The starting design is a 120-residue nanobody (VHH) directed against the transcriptional regulator MntR from Bacillota.

Target sequence: MTINESVENYLETILILSQKSPIVRSIDIATELNFKKSSVSVAMKNLREKEYITMTNEGYIHLTEAGQKIANMVYEKHTFLSGWLENLGVNDKTAAEDACRIEHVISNESFEAIKKYVNKNTRNINL

Starting binder sequence: EVQLVESGGGLVQAGGSLRLSCAASGFRVGFVVMTWYRQAPGKEREWVAAIYPSGSTQYADSVKGRFTISRDNSKNTVYLQMNSLKPEDTAVYYCNVELWLSLSSREDYWGQGTQVTVSS

Modelled complex:
Amino acid sequence: MTINESVENYLETILILSQKSPIVRSIDIATELNFKKSSVSVAMKNLREKEYITMTNEGYIHLTEAGQKIANMVYEKHTFLSGWLENLGVNDKTAAEDACRIEHVISNESFEAIKKYVNKNTRNINL
Amino acid sequence: EVQLVESGGGLVQAGGSLRLSCAASGFRVGFVVMTWYRQAPGKEREWVAAIYPSGSTQYADSVKGRFTISRDNSKNTVYLQMNSLKPEDTAVYYCNVELWLSLSSREDYWGQGTQVTVSS
């Protein structure tokens, strides 16, 4: 996993955890990703230095506008690609795993082109 | 507990307007893709509009220019403003969300639907 893929993976994970709870901490991320707490702590420091997240005195992690933008983009790719693969007949576990592999490496230009083509010919996340 | 509750449907004359609401609980609408679908009697459920976490929107060709999806994150509610309504817009309108419980586990949730009837 490249440095950019690691950043995107963490930001996407923070976004997913934020869907159901306003409180996200490093332990929640470590649990979700099954990573060592020390590795996640280093990653959070890096994201904070890049200004993709902020951290409260209580250790609560929040996406900044810049971090949110990255997370939103990757999440859209994940949701669309997974749904598209399922519509093509791929089982949901394989579709989600392959979407994860694709979402971090595909350019925005290529993703938008695929999305336009699929929406024109089929319903991607519809149904 | 995840819940989606649609409201705002009703009977309206052709050319009229309605605003549908989808009140959500158990998750935060600003962090998910929220979607409106509709189903007319005897037809398959049809995708209508979506709003993404970024605020970007997409519309089915049949409603583009007439319908506007929006959201209010502080009220955890998504809206569908429907203008210039036509009899063919008559359907039950459903709110939908896909929640990713993990990067590999997804659940779909649907509201109960709200009836929109457009008379000629």

Every structure and binding outcome here is a computed prediction, not an experimental measurement. Residues are numbered sequentially along each chain, not by an antibody scheme.

In CDR1, the binder's R28, F31 and V32 gather around target Q19, with R28 hydrogen bonding to the nearby target backbone. In CDR2, Y52, P53 and S54 lie along a target helix, against E76, Y75 and N72 respectively. CDR3 sets W100 among target I16, Y75, H78, S82 and A96, rests L103 on target E12 and I16, and pairs R106 with target E86. Framework W47 meets target N126.

## V32T and R106K

With V32T and R106K, the binder likely ranks above the starting design. T32 leans on target Q19 as valine does, and K106 keeps the salt bridge to target E86. The unchanged contacts do not explain the gain, and neither swap can be credited alone. This mutant becomes the baseline, the design on which further swaps are made.

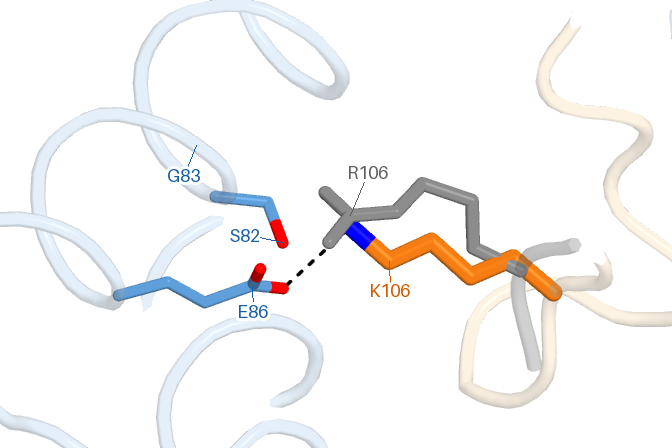
R106K beside target S82, G83 and E86, with the old side chain gray, the new one orange and target residues blue. In every panel, a dashed line is a polar contact in that particular model; the description keeps to bonds found in a majority of the models.

## L99G and S102R

The mutant with L99G and S102R is predicted to bind far more weakly than the baseline. In CDR3, L99 only grazes target Q19 and K20, and S102 target E32, yet the mutant cannot be placed reliably. Glycine may loosen the loop, or arginine may crowd it. Both swaps are dropped.

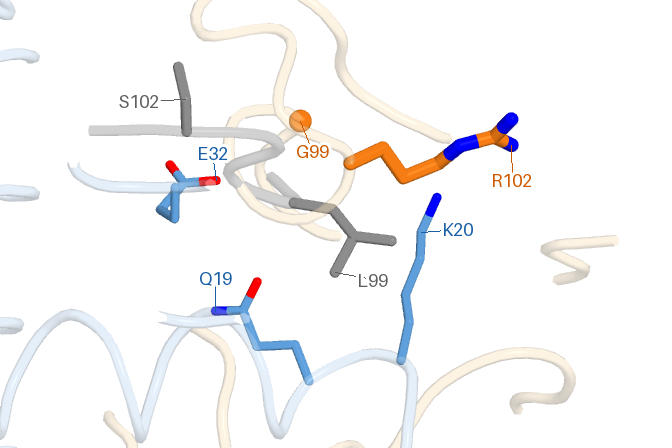
L99G and S102R laid onto the baseline pose, with target Q19, K20 and E32.

## E98V

Assuming the binder acquires E98V, the complex is predicted to be about as stable as before. This CDR3 glutamate brushes target Y75 and T79, and valine brushes only Y75, so the charge seems to contribute little here. The baseline keeps E98.

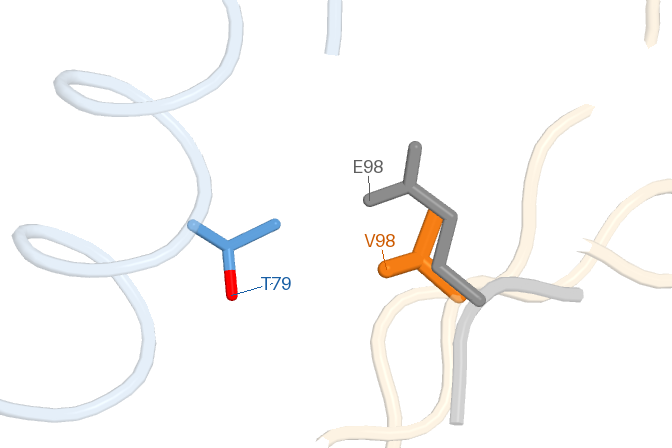
E98V near target T79.

## F31I, Y52R and S104N

With F31I, Y52R and S104N present, the binder's hold is expected to loosen sharply. In the baseline, F31 covers target L15, S18 and Q19, Y52 meets target E76, and S104 skims target A96. The mutant has no dependable pose, perhaps because two aromatic supports go at once, and is set aside.

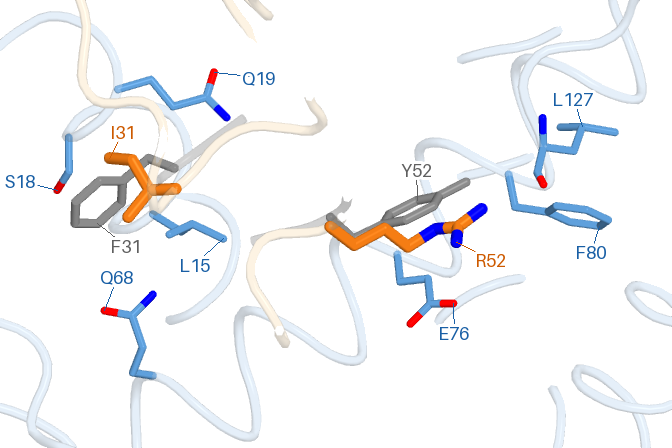
F31I and Y52R with target L15, S18, Q19, Q68, E76, F80 and L127.

## Y52I

In a word, the prediction for Y52I is worse. Isoleucine still meets target E76, but binder V33 loses its contact with target T79. A short, branched side chain may seat CDR2 on this helix less well than a flat ring. Y52 stays.

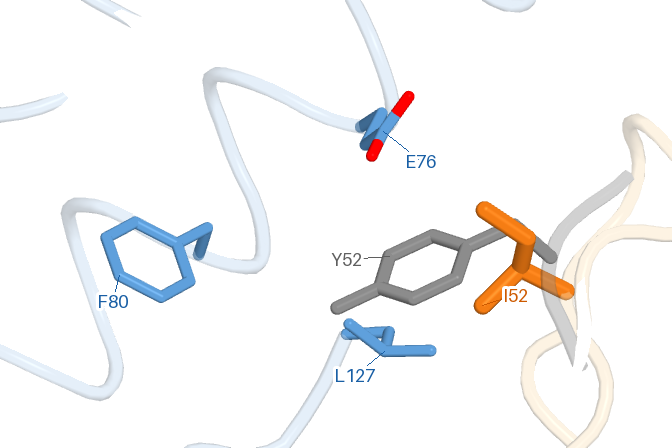
Y52I with target E76, F80 and L127.

## Y52F, P53N and Q58L

Compared with the baseline, the binder carrying Y52F, P53N and Q58L shows a gain in predicted affinity. F52 keeps target E76 and adds F80, K115 and L127. Where proline rests on target N72 and Y75, N53 lies against N72 and hydrogen bonds to its backbone. L58 settles on target N119, which glutamine only brushes.

Elsewhere, F31 trades packing on target Q19 for Q68, T32 bonds to target Y75, and W47 reaches target I125, while R28 gives up its bonds to target S18 and S21. A more hydrophobic CDR2 plausibly suits this surface, though the swaps are not separated here. All three enter the baseline.

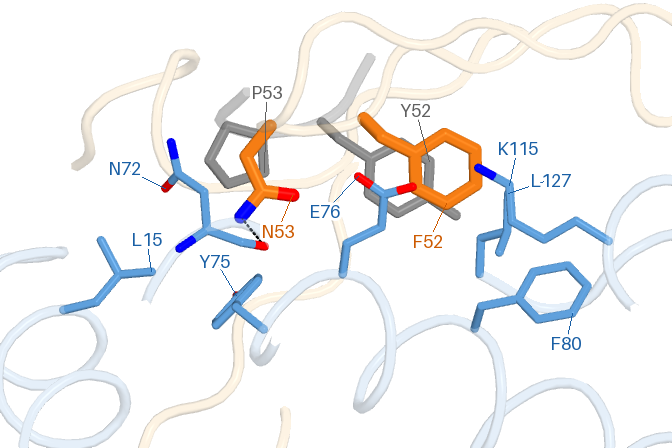
Y52F and P53N with target L15, N72, Y75, E76, F80, K115 and L127.

## F27M, N53E and E98P

With F27M, N53E and E98P, the binder likely ranks far below the baseline. Beforehand, F27 skims target Q19, N53 bonds to target N72, and E98 rests on target L127; afterwards, no convincing pose emerges. Glutamate may be repelled by target E76, or proline may distort CDR3. None is kept.

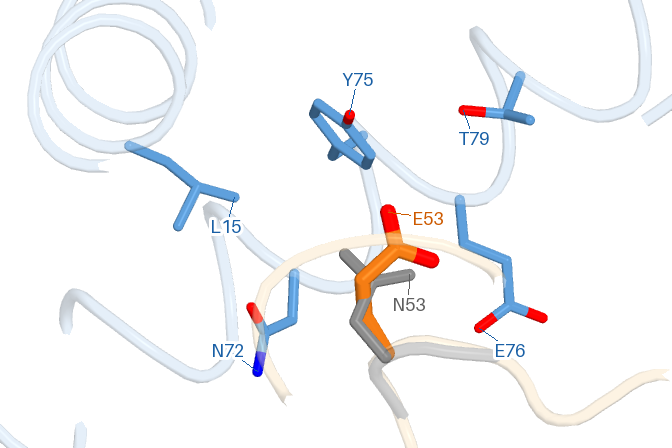
N53E laid onto the baseline pose, with target L15, N72, Y75, E76 and T79.

## L58D

The L58D mutant is expected to bind much more weakly than the baseline. Aspartate hardly reaches target N119, where leucine fits closely. Farther off, F31 slips from target L15 and Q68 to Q19, V33 leaves target T79, and R28 regains its bonds to target S18 and S21. This suggests that leucine helps seat the whole binder, and it stays.

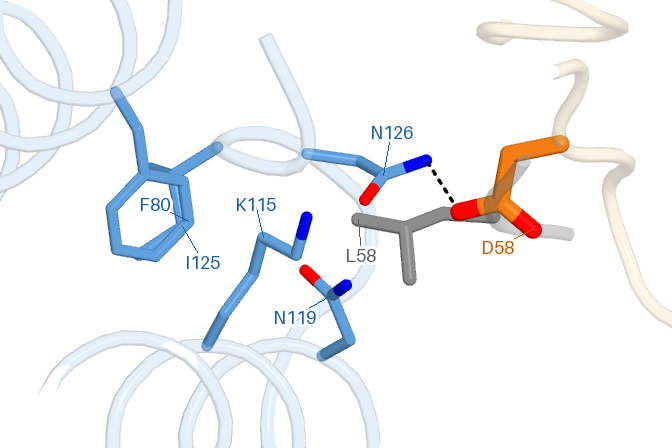
L58D with target F80, K115, N119, I125 and N126.

## T35L

Should the binder acquire T35L, the modelled complex becomes less stable. Leucine at this CDR1 position presses on target L127, which threonine only grazes, so the contacts do not explain the loss. The extra bulk may disturb the binder's own packing. T35 is retained.

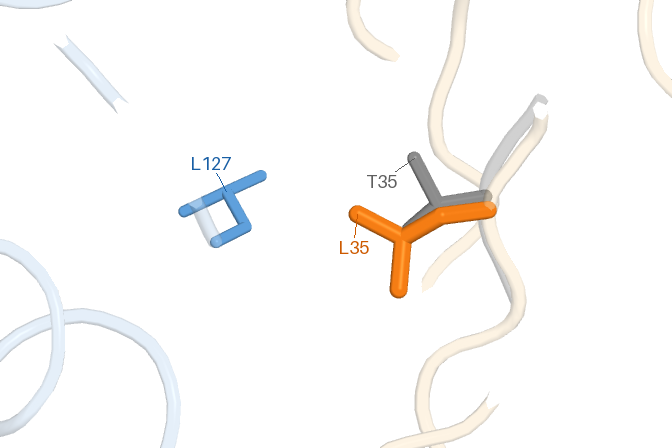
T35L beside target L127.

## L58Q

Provided L58Q is present, the predicted hold loosens greatly. Restoring glutamine leaves only glancing contact with target K115 and N119, and binder R28, F31 and V33 shift as they do with aspartate. Since glutamine is neutral, the shared cause is probably the loss of leucine's nonpolar packing. The baseline keeps L58.

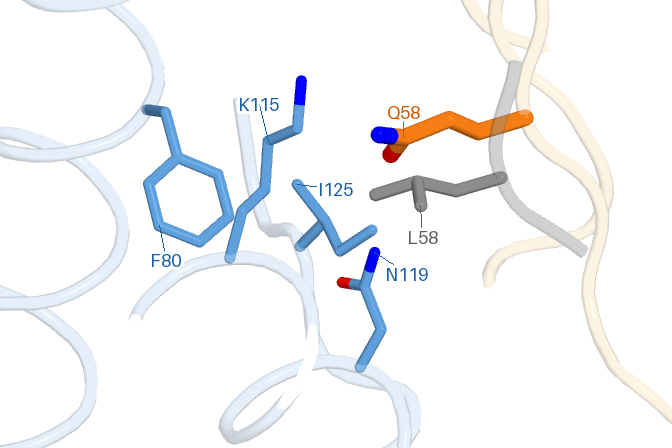
L58Q with target F80, K115, N119 and I125.

## F31I

Summed up in a word, the computed result for F31I is worse. Phenylalanine lies against target L15 and Q68, with a backbone hydrogen bond to Q19. Isoleucine touches target L15, Q19 and N72 but lacks that bond, and the bonds from T32 to target Y75 and from S56 to target E76 also go. The ring appears to position its neighbours, and is kept.

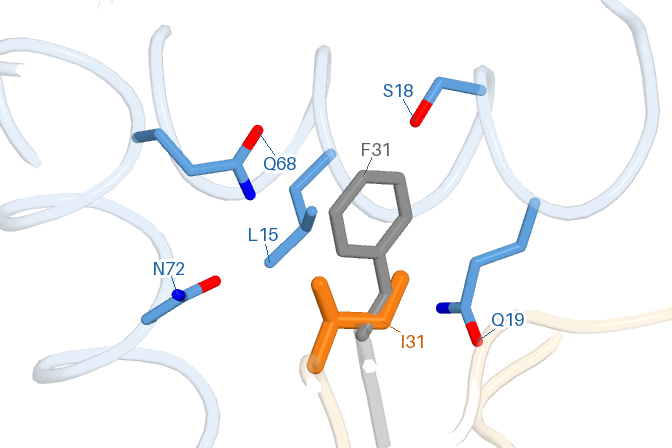
F31I with target L15, S18, Q19, Q68 and N72.

## R28L, S56E and L99T

Relative to the baseline, the binder carrying R28L, S56E and L99T shows a large loss of predicted affinity. R28 and L99 make only light contact around target Q19, whereas S56 hydrogen bonds to target E76 and K115. The mutant finds no reliable placement. A glutamate beside target E76 is a plausible cause, though the other swaps may contribute. All are discarded.

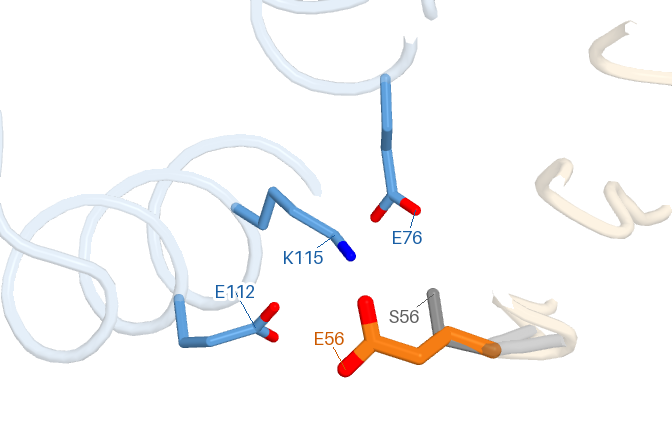
S56E laid onto the baseline pose, with target E76, E112 and K115.

## L58Q, L99Q and W100M

With L58Q, L99Q and W100M, the binder likely falls far below the baseline. Its pose is too uncertain to read. In the baseline, L58 meets target N119, L99 skims target Q19 and Y75, and W100 nestles among target Y75, H78, S82 and A96 while bonding to T79. Methionine lacks tryptophan's broad ring and hydrogen bond donor, but L58Q is very costly alone, so the share due to W100M is unknown. The baseline stands.

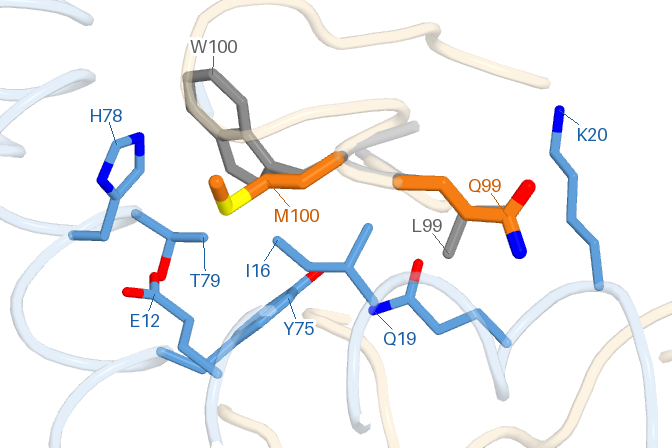
W100M and L99Q with target E12, I16, Q19, K20, Y75, H78 and T79.

## L103Q

The L103Q mutant is predicted to show stronger binding than the baseline. Both residues lie against target E12 and make a backbone hydrogen bond to target H78. Glutamine exchanges contact with target I16 for C100 and adds hydrogen bonds to target N9 and E12. Its amide seems to satisfy polar groups that leucine can only cover. Q103 joins the baseline.

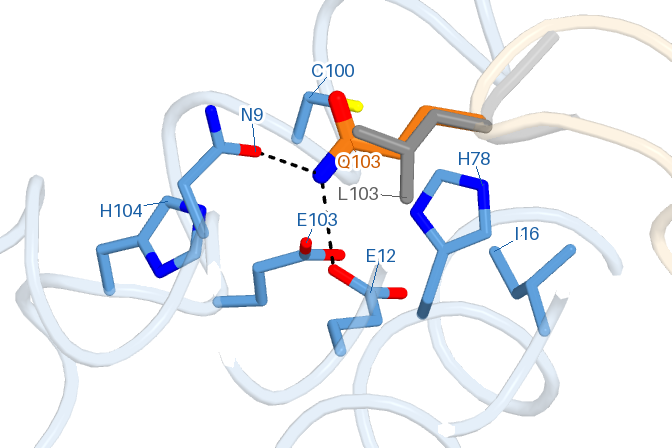
L103Q with target N9, E12, I16, H78, C100, E103 and H104.

## Q103L and D108K

Assuming the binder takes on Q103L and D108K, the complex is expected to be less stable. Leucine returns to target I16 and forfeits the bonds to N9 and E12. Binder W100 gains packing on target I16 and T79 but loses its backbone bond to Y75. K108 bonds to target N126, where aspartate has no lasting contact, but apparently cannot offset the reversal. Neither swap is adopted.

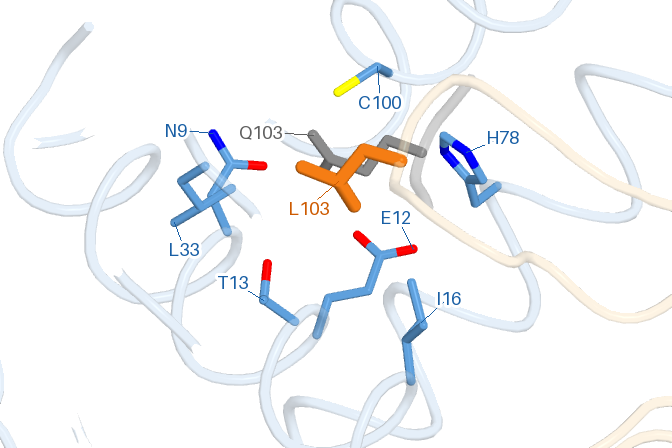
Q103L with target N9, E12, T13, I16, L33, H78 and C100.

## N53D

Once N53D is present, the modelled hold loosens drastically. Asparagine sits against target N72 and Y75, while the aspartate mutant has no trustworthy pose. The two are nearly the same shape, which points to the added charge near target E76 or the lost amide donor, in keeping with the mutant containing N53E. N53 stays.

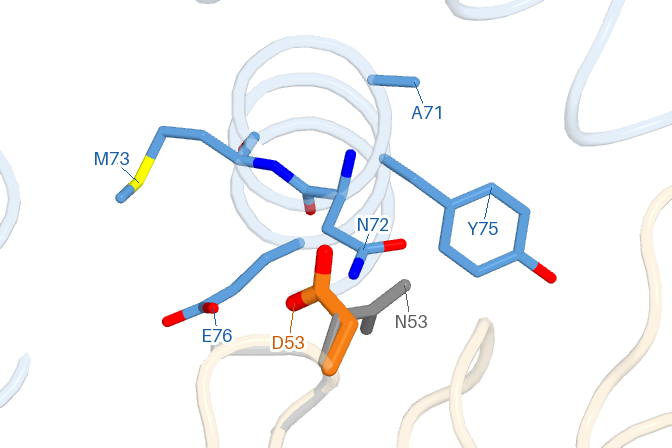
N53D laid onto the baseline pose, with target A71, N72, M73, Y75 and E76.

## The resulting design

The best design carries V32T, Y52F, P53N, Q58L, L103Q and R106K. It is predicted to bind far better than the start, with a confidently modelled interface.

Final sequence: EVQLVESGGGLVQAGGSLRLSCAASGFRVGFTVMTWYRQAPGKEREWVAAIFNSGSTLYADSVKGRFTISRDNSKNTVYLQMNSLKPEDTAVYYCNVELWLSQSSKEDYWGQGTQVTVSS

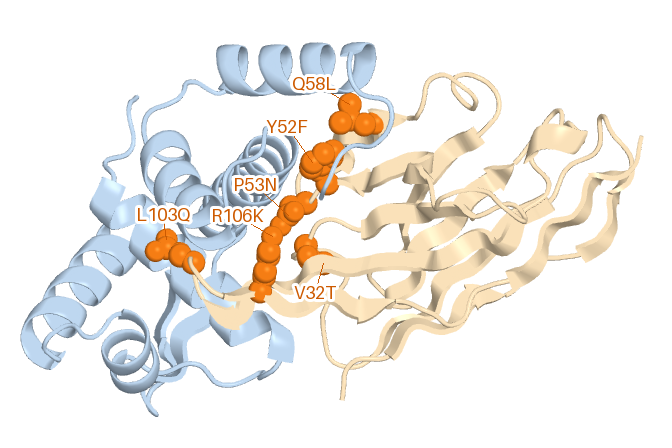
The whole final complex, with the target pale blue, the binder pale orange and side chains that differ from the start as orange spheres.

The predictions favor aromatic rings at binder position 31, against target L15 and Q68, and at 52, against target E76, F80 and L127, together with leucine at 58 against target N119. They favor neutral amides at 53, beside target N72, and at 103, bonding to target N9 and E12. Binder W100 near target H78, T32 on target Y75, S54 and S56 on target E76, and K106 on target E86 also carry the modelled interface, though none is tested alone.

They disfavor isoleucine in place of either ring, aspartate or glutamine at 58, leucine at 35, and acidic CDR2 side chains near target E76.